# Editing a nanobody against a bacterial DUF6922 protein

The target was a bacterial DUF6922 domain-containing protein.

Target sequence: MEFNKNLFWDVQVETLDLEKHARFIIERVVSRGNRQDWQLLKRVYGKERIRDEAVRIRSLDKKTVSFLSVYLGLEKAEFRCCS

Starting nanobody (numbered sequentially along the chain): QVQLQESGGGLVAAGGSLRLSCAASGNISLNNALGWYRQAPGKERELVASIFGAGYTKYADSVKGRFTISRDNAKNTVYLAMASLKPEDTAVYYCAARTRIRFFTPLTTPGEADYWGQGTQVTVSS

Predicted complex (target, then binder):
Amino acid sequence: MEFNKNLFWDVQVETLDLEKHARFIIERVVSRGNRQDWQLLKRVYGKERIRDEAVRIRSLDKKTVSFLSVYLGLEKAEFRCCS
Amino acid sequence: QVQLQESGGGLVAAGGSLRLSCAASGNISLNNALGWYRQAPGKERELVASIFGAGYTKYADSVKGRFTISRDNAKNTVYLAMASLKPEDTAVYYCAARTRIRFFTPLTTPGEADYWGQGTQVTVSS
């Protein structure tokens, strides 16, 4: 199982670093990924790391923030994009 | 440059349990696939269990439900909890790592590993 290649059309996937580019990868998957991409993201990072990075993403659409708020158990004000 | 050192092997009665540990000399991270392979006398080295990221795991069918792989990146350590051990689990168990970022998947074939431990003997008596 791998992420949908179309998520990373603007970079060489071989150069992605899961630690250094965690916020970038998480943002792409939660904003543009399908259900399989989301399941993989959870396996790769785990809920705690997704929470830590997601609250620091500068820009998320309203639908994505609502989804993450429910998944993570956070208020919208806790997200950098929305405060 | 990673060095891997296994511990926790030994002699155990059938139905028993063991926990293997593998300490890494370098930092391990989400980019690293880690795994355990085993080799019985006269057989080829085979995958037992592998882990990528926080919890993307793969198990050999023969150990599924009995063995659990886990990792603690803060301690640079990967573990293999082995339960309900059988005589056919007798083998040298090797820790392995893929440190190059090529795939977002667990280890499968031995050729994917960049580094190997020296191995630890597990012997299950009937």

All structures and binding outcomes described here were computed, not measured.

## Mutant 1: G53W/Y56S

Predicted affinity following G53W/Y56S turned out far lower than that of the starting design, which remained the baseline. In the binder's CDR2, G53 had grazed target R43 and V44, while Y56 lay against target L40 and R43 and hydrogen-bonded to the M1 backbone. The mutant could not be placed reliably on the target. Either the added bulk of tryptophan or the loss of the tyrosine ring could have been responsible.

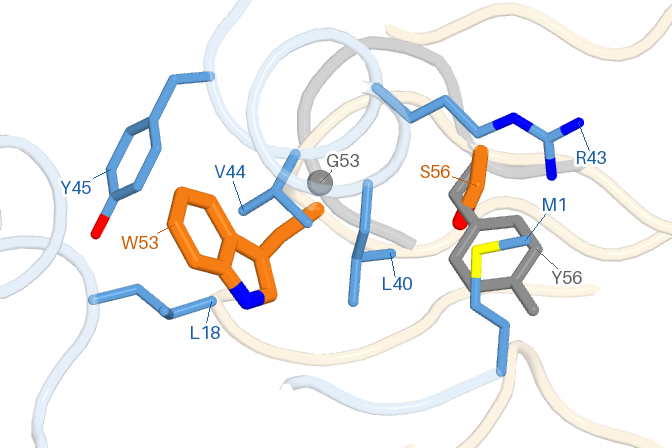
G53W/Y56S laid onto the baseline's pose, with old side chains in gray, new ones in orange and target residues, including M1, L40, R43 and V44, in blue. Throughout, dashed lines are the polar contacts of just the one model drawn; the text goes by what most predictions agree on, which may be fewer bonds.

## Mutant 2: N31K/A54R

Variant N31K/A54R had much lower computed affinity than the baseline. N31 in CDR1 had hydrogen-bonded to target D17 and the L18 backbone, and A54 in CDR2 had paired its backbone with that of target R43 and V44. With long, positively charged side chains at both sites, no dependable binding arrangement emerged, and the edits' effects could not be separated.

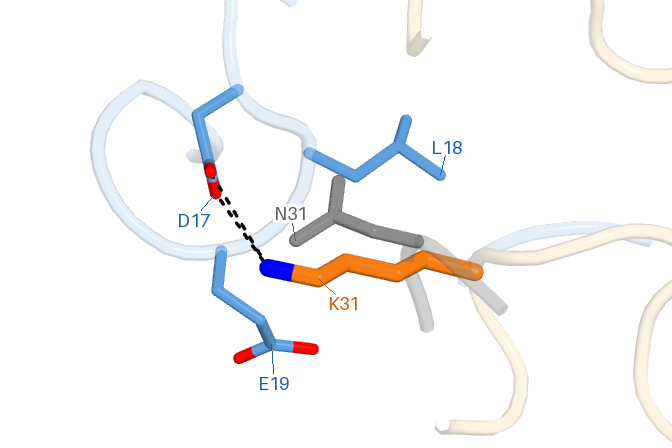
N31K beside target D17, L18 and E19.

## Mutant 3: A54V/G55S

The change A54V/G55S tightened the binder's predicted hold on the target. Both CDR2 positions kept their backbone hydrogen bonds, 54 to target R43 and V44 and 55 to R43. Where alanine had rested on target Y45, valine also reached V44 and G46, suggesting that it filled the surface better, although serine may have contributed. In CDR3, F104 gained contact with target V13 and L16. Both edits entered the baseline.

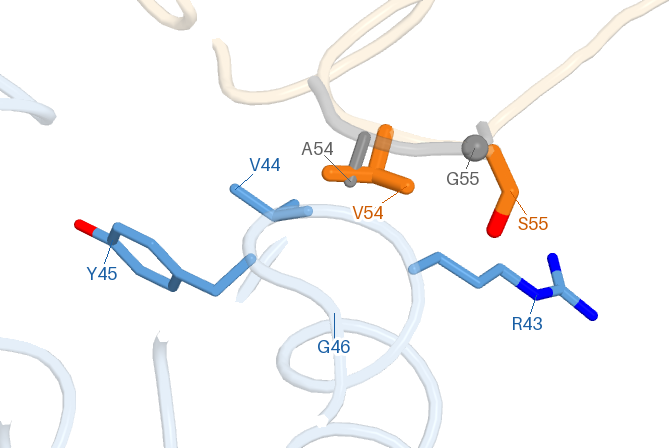
A54V/G55S with target R43, V44, Y45 and G46.

## Mutant 4: F103S/T105S

For F103S/T105S, predicted binding went up. In CDR3, F103 had only brushed target E2, and T105 had leaned against it. Each serine now hydrogen-bonded to E2, as did the backbone of binder F104, which lost its contact with target L16. Small hydroxyl side chains plausibly suited the glutamate, though neither edit was tested alone. Both were carried forward.

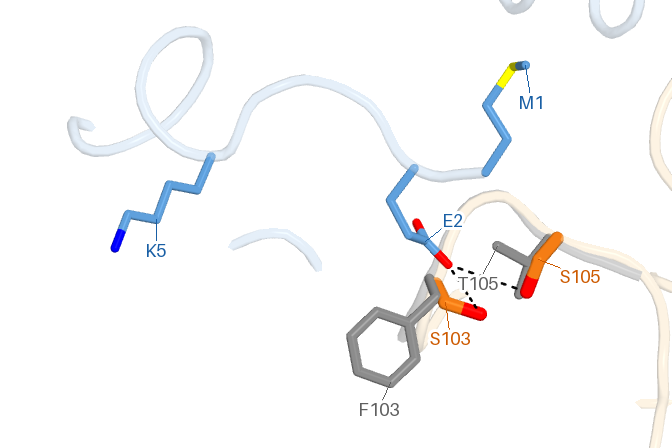
F103S/T105S near target M1, E2 and K5.

## Mutant 5: L30H/G53R

Against the target, L30H/G53R was predicted to perform far worse than the baseline. L30 in CDR1 had nestled among target L18, E19 and Y45, with its backbone hydrogen-bonded to E19. Histidine made that site more polar, while arginine added bulk and charge at binder position 53. No convincing complex was obtained to show which mattered more.

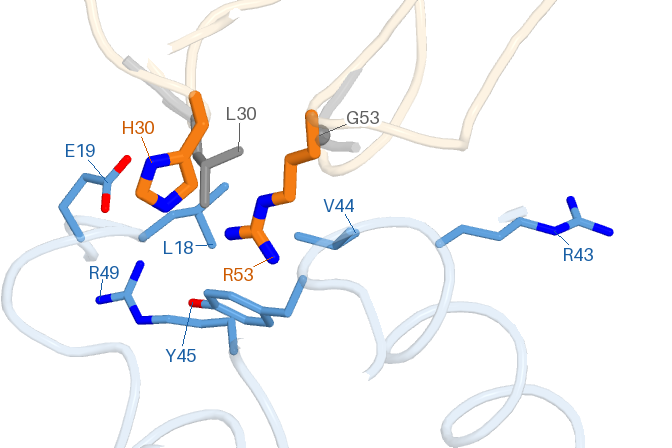
L30H/G53R laid onto the baseline's pose, near target L18, E19, R43, V44 and Y45.

## Mutant 6: G53T

Modelled affinity after G53T came out far lower. This edit alone left the binder without a well-defined placement, even though glycine had scarcely met target R43 and V44. Glycine takes up minimal space and adopts backbone angles that other residues resist, and CDR2 may have depended on either property.

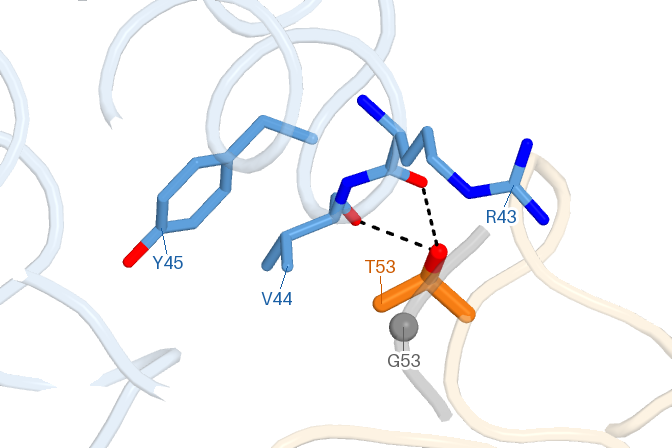
G53T beside target R43, V44 and Y45.

## Mutant 7: L30V/S103N

Variant L30V/S103N fell far below the baseline in predicted affinity. The shorter valine still touched target L18 and E19 but lost Y45 and the backbone hydrogen bond to E19, and neighbouring binder S29 also parted from E19. In CDR3, asparagine touched target E2 without reproducing serine's hydrogen bond. Either loop's losses could have contributed.

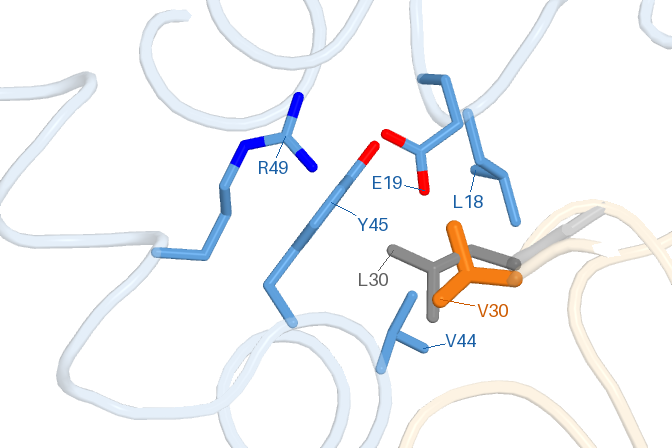
L30V among target L18, E19, V44 and Y45.

## Mutant 8: G53L/F104Y

The change G53L/F104Y greatly loosened the modelled hold, and the binder's position became uncertain. Binder F104 had occupied a hydrophobic patch formed by target F3, V13 and L18, where an added hydroxyl might be hard to accommodate. However, replacing binder G53 had already proved damaging by itself, so the result said little about tyrosine.

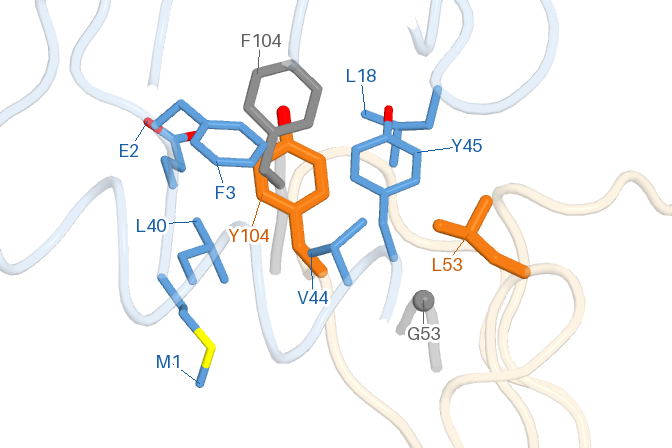
G53L/F104Y with target E2, F3, L18, V44 and Y45.

## Mutant 9: G53E

The prediction for G53E was that binding went sharply down. A glutamate here might in principle have paired with nearby target R43, but no reliable complex emerged. That an acidic side chain fared as poorly as neutral threonine pointed to space or backbone shape as the constraint, more than charge.

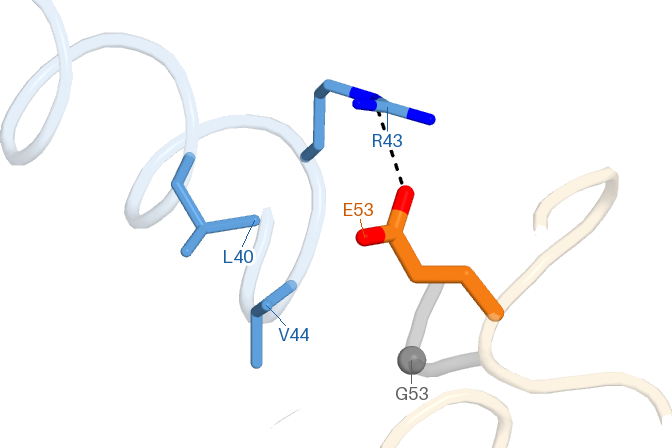
G53E near target L40, R43 and V44.

## Mutant 10: I101R

Against the target, I101R performed better than the baseline in the predictions. Isoleucine in CDR3 had rested on target L18. Arginine kept that contact, extended to target V13 and hydrogen-bonded to the backbones of V13 and L16. Its aliphatic stem probably stood in for isoleucine while its guanidinium group reached backbone carbonyls. Binder S103 lost its hydrogen bond to target E2, apparently an affordable cost. I101R joined the baseline.

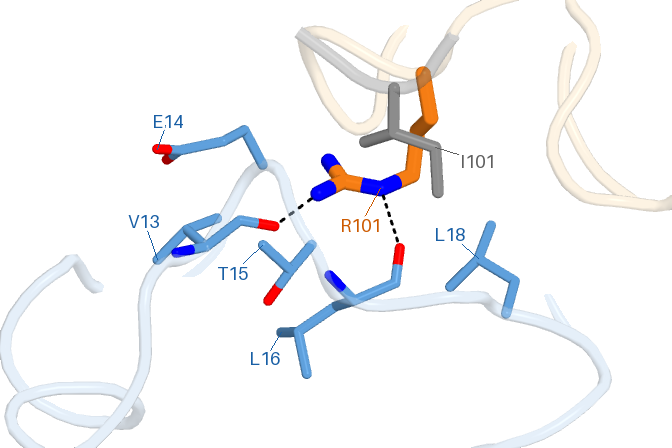
I101R alongside target V13, E14, T15, L16 and L18.

## Mutant 11: L30I/V54A

Computed affinity following L30I/V54A turned out much lower. Isoleucine retained target L18 and Y45 but disengaged from E19, and the return to alanine gave up valine's packing against target V44 and G46. Elsewhere, binder S29 left target E19, binder N31 no longer lay against target D17, and binder Y56 lost its hydrogen bond to target M1. A new bond from binder R102 to the target E14 backbone evidently did not compensate.

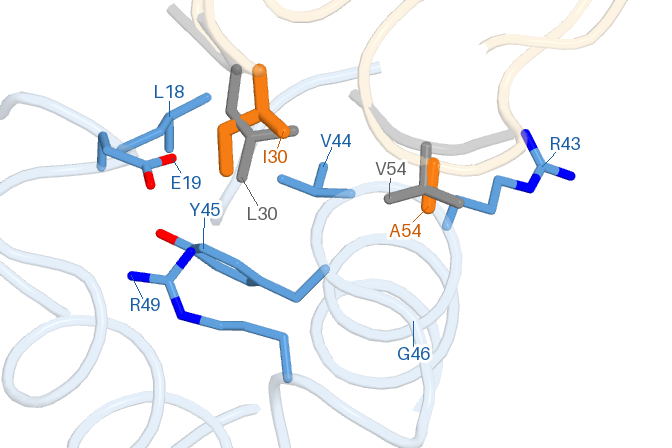
L30I/V54A with target L18, E19, V44, Y45 and G46.

## Mutant 12: S29Q/V54I

Variant S29Q/V54I had far lower expected affinity than the baseline. S29 in CDR1 had touched target E19, whereas the longer glutamine found no lasting partner, and binder L30 lost its backbone bond to E19. Isoleucine at 54 preserved that position's backbone pairing but missed target G46. Both side chains had grown, yet each engaged less of the target.

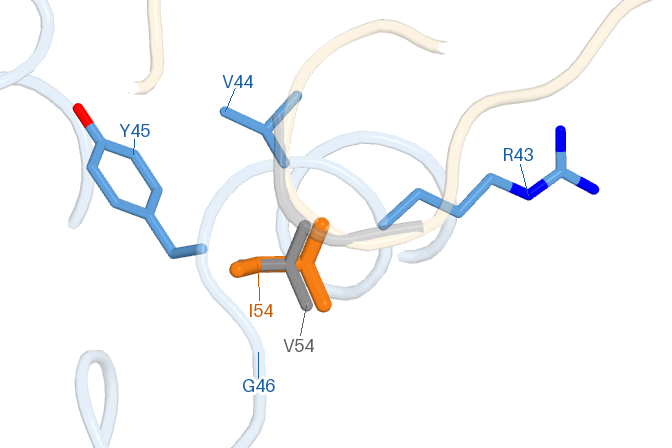
V54I beside target R43, V44, Y45 and G46.

## Mutant 13: L30G/F104L

With L30G/F104L, the predicted hold became much looser. Glycine removed the side chain that had met target L18, E19 and Y45, and leucine replaced the ring that had covered target E2, F3, V13 and L18. The resulting complex was too uncertain to interpret, but shrinking both hydrophobic groups around target L18 was a plausible cause.

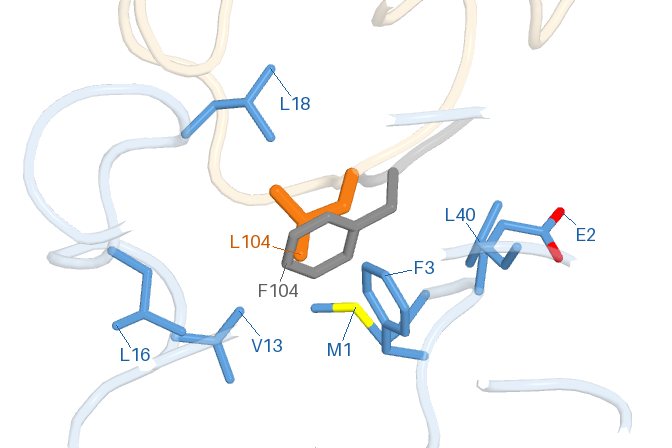
F104L among target E2, F3, V13 and L18.

## Mutant 14: L30I

For L30I alone, computed binding was down, though less steeply than with V54A added. Isoleucine still met target L18, E19 and Y45, but the backbone hydrogen bond to E19 disappeared. In CDR3, S103 regained its bond to target E2, while R101 lost its bond to target V13 and its contact with L18, and F104 left V13. Because these isomers differ only in where they branch, the position appeared sensitive to shape.

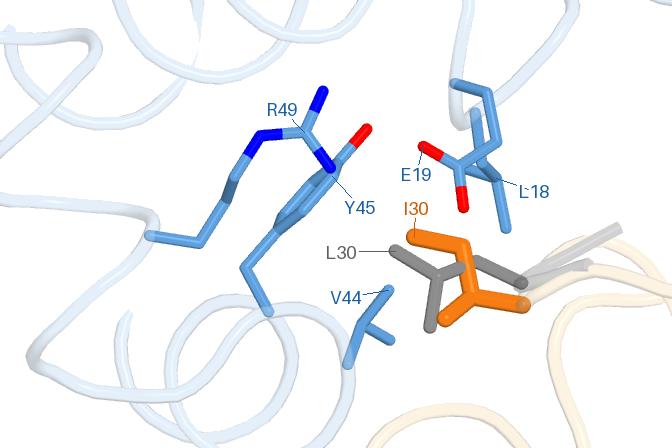
L30I near target L18, E19, Y45 and R49.

## Mutant 15: L30Y/Y56F

Against the target, L30Y/Y56F was modelled as performing far worse than the baseline. Tyrosine at 30 touched only target E19, suggesting that its ring did not fit where leucine had met L18 and Y45. Phenylalanine at 56 stayed against target L40 and R43 but, lacking the hydroxyl, lost the hydrogen bond to M1 along with its packing there. Each edit's share of the decline was unresolved.

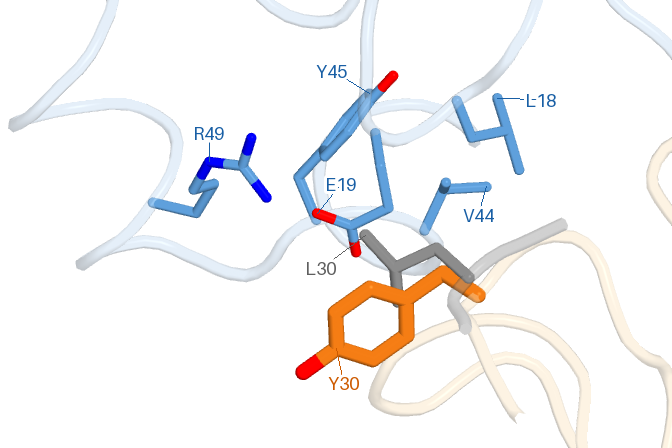
L30Y with target L18, E19, V44 and Y45.

## Mutant 16: N31H

Predicted affinity after N31H proved far lower. Histidine remained against target D17 and L18 and kept the bond to the L18 backbone, but lost asparagine's hydrogen bond to D17. Binder R101 also lost its bond to target V13 and its contact with L18, and binder F104 left V13. The ring may have both misplaced a polar group and disturbed the seating of CDR3.

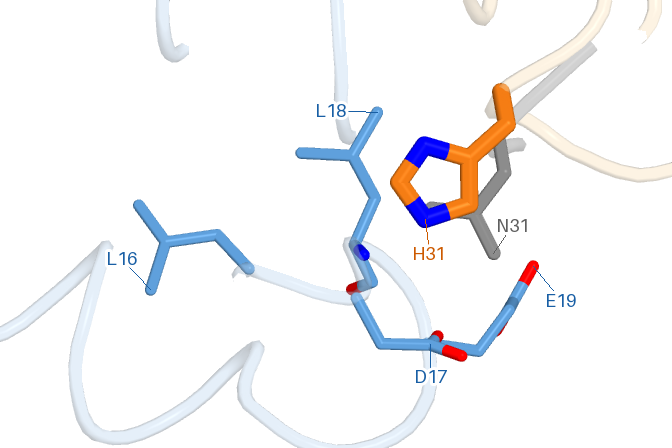
N31H beside target L16, D17, L18 and E19.

## Mutant 17: N31R/R101V

Variant N31R/R101V showed much lower modelled affinity than the baseline. Arginine at 31 formed a salt bridge with target D17 but gave up the bond to the L18 backbone. Valine at 101 merely skimmed target V13 and E14, with no side-chain donors for the V13 and L16 backbones. The new charge pair apparently could not repay these losses.

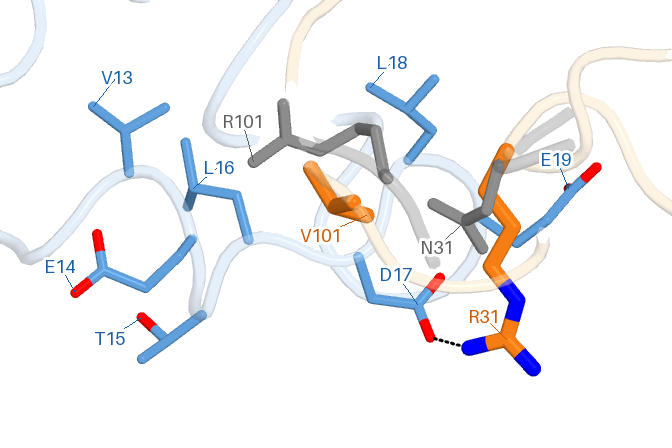
N31R/R101V along target residues V13 through E19.

## Mutant 18: G53A/Y56H

The change G53A/Y56H left the predicted hold far looser. Unlike the larger replacements at 53, alanine allowed a defined complex. It touched target V44 while binder F52 lost that contact, hinting at crowding. Histidine at 56 stayed against target M1 and L40 but lost R43 and the bond to M1, and binder R101 lost its bonds to the target backbone. Neither edit could be blamed alone.

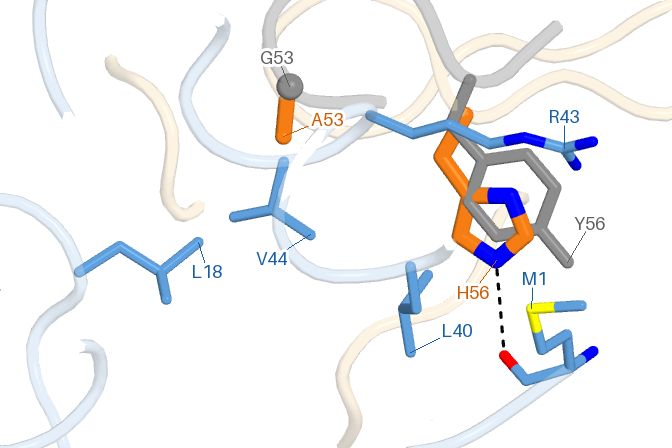
G53A/Y56H near target M1, L40, R43 and V44.

## The resulting design

The best design was mutant 10, carrying A54V/G55S/I101R/F103S/T105S. It was predicted to bind far better than the starting nanobody, with a confidently modelled interface.

Final sequence: QVQLQESGGGLVAAGGSLRLSCAASGNISLNNALGWYRQAPGKERELVASIFGVSYTKYADSVKGRFTISRDNAKNTVYLAMASLKPEDTAVYYCAARTRRRSFSPLTTPGEADYWGQGTQVTVSS

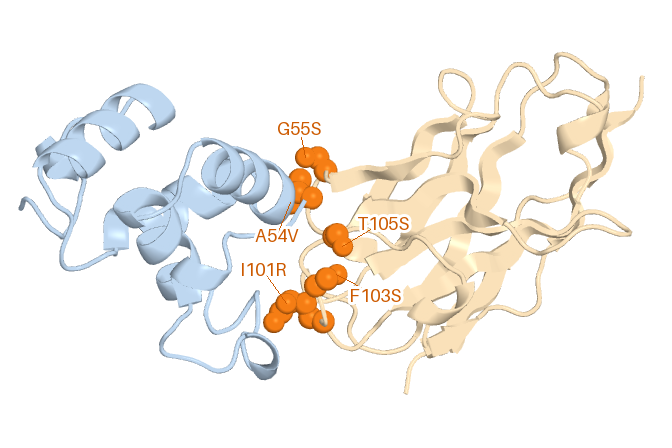
The whole final complex, with the target in pale blue, the binder in pale orange and side chains that differ from the start as orange spheres.

## What the target wanted from a binder

The predictions favored a hydrophobic cluster of binder L30, F52 and F104 around target L18, bordered by well-placed hydrogen bonds. In CDR1, they preferred leucine at 30, even over isoleucine, and asparagine at 31, which bonded to both target D17 and the L18 backbone. A small serine at 29 maintained contact with target E19.

In CDR2, the favored combination was glycine at 53, valine at 54 and serine at 55, with the latter two pairing with the target backbone around R43. Tyrosine at 56 supplied a ring for target L40 and R43 and a hydroxyl for M1. In CDR3, arginine at 101 was favored, reaching the backbones of target V13 and L16, as was the pair of serines at 103 and 105 near target E2.

The predictions argued most directly against replacing binder G53 or reshaping L30 or N31. Edits to binder Y56 and F104 also accompanied large predicted losses, although they were only tried alongside other edits.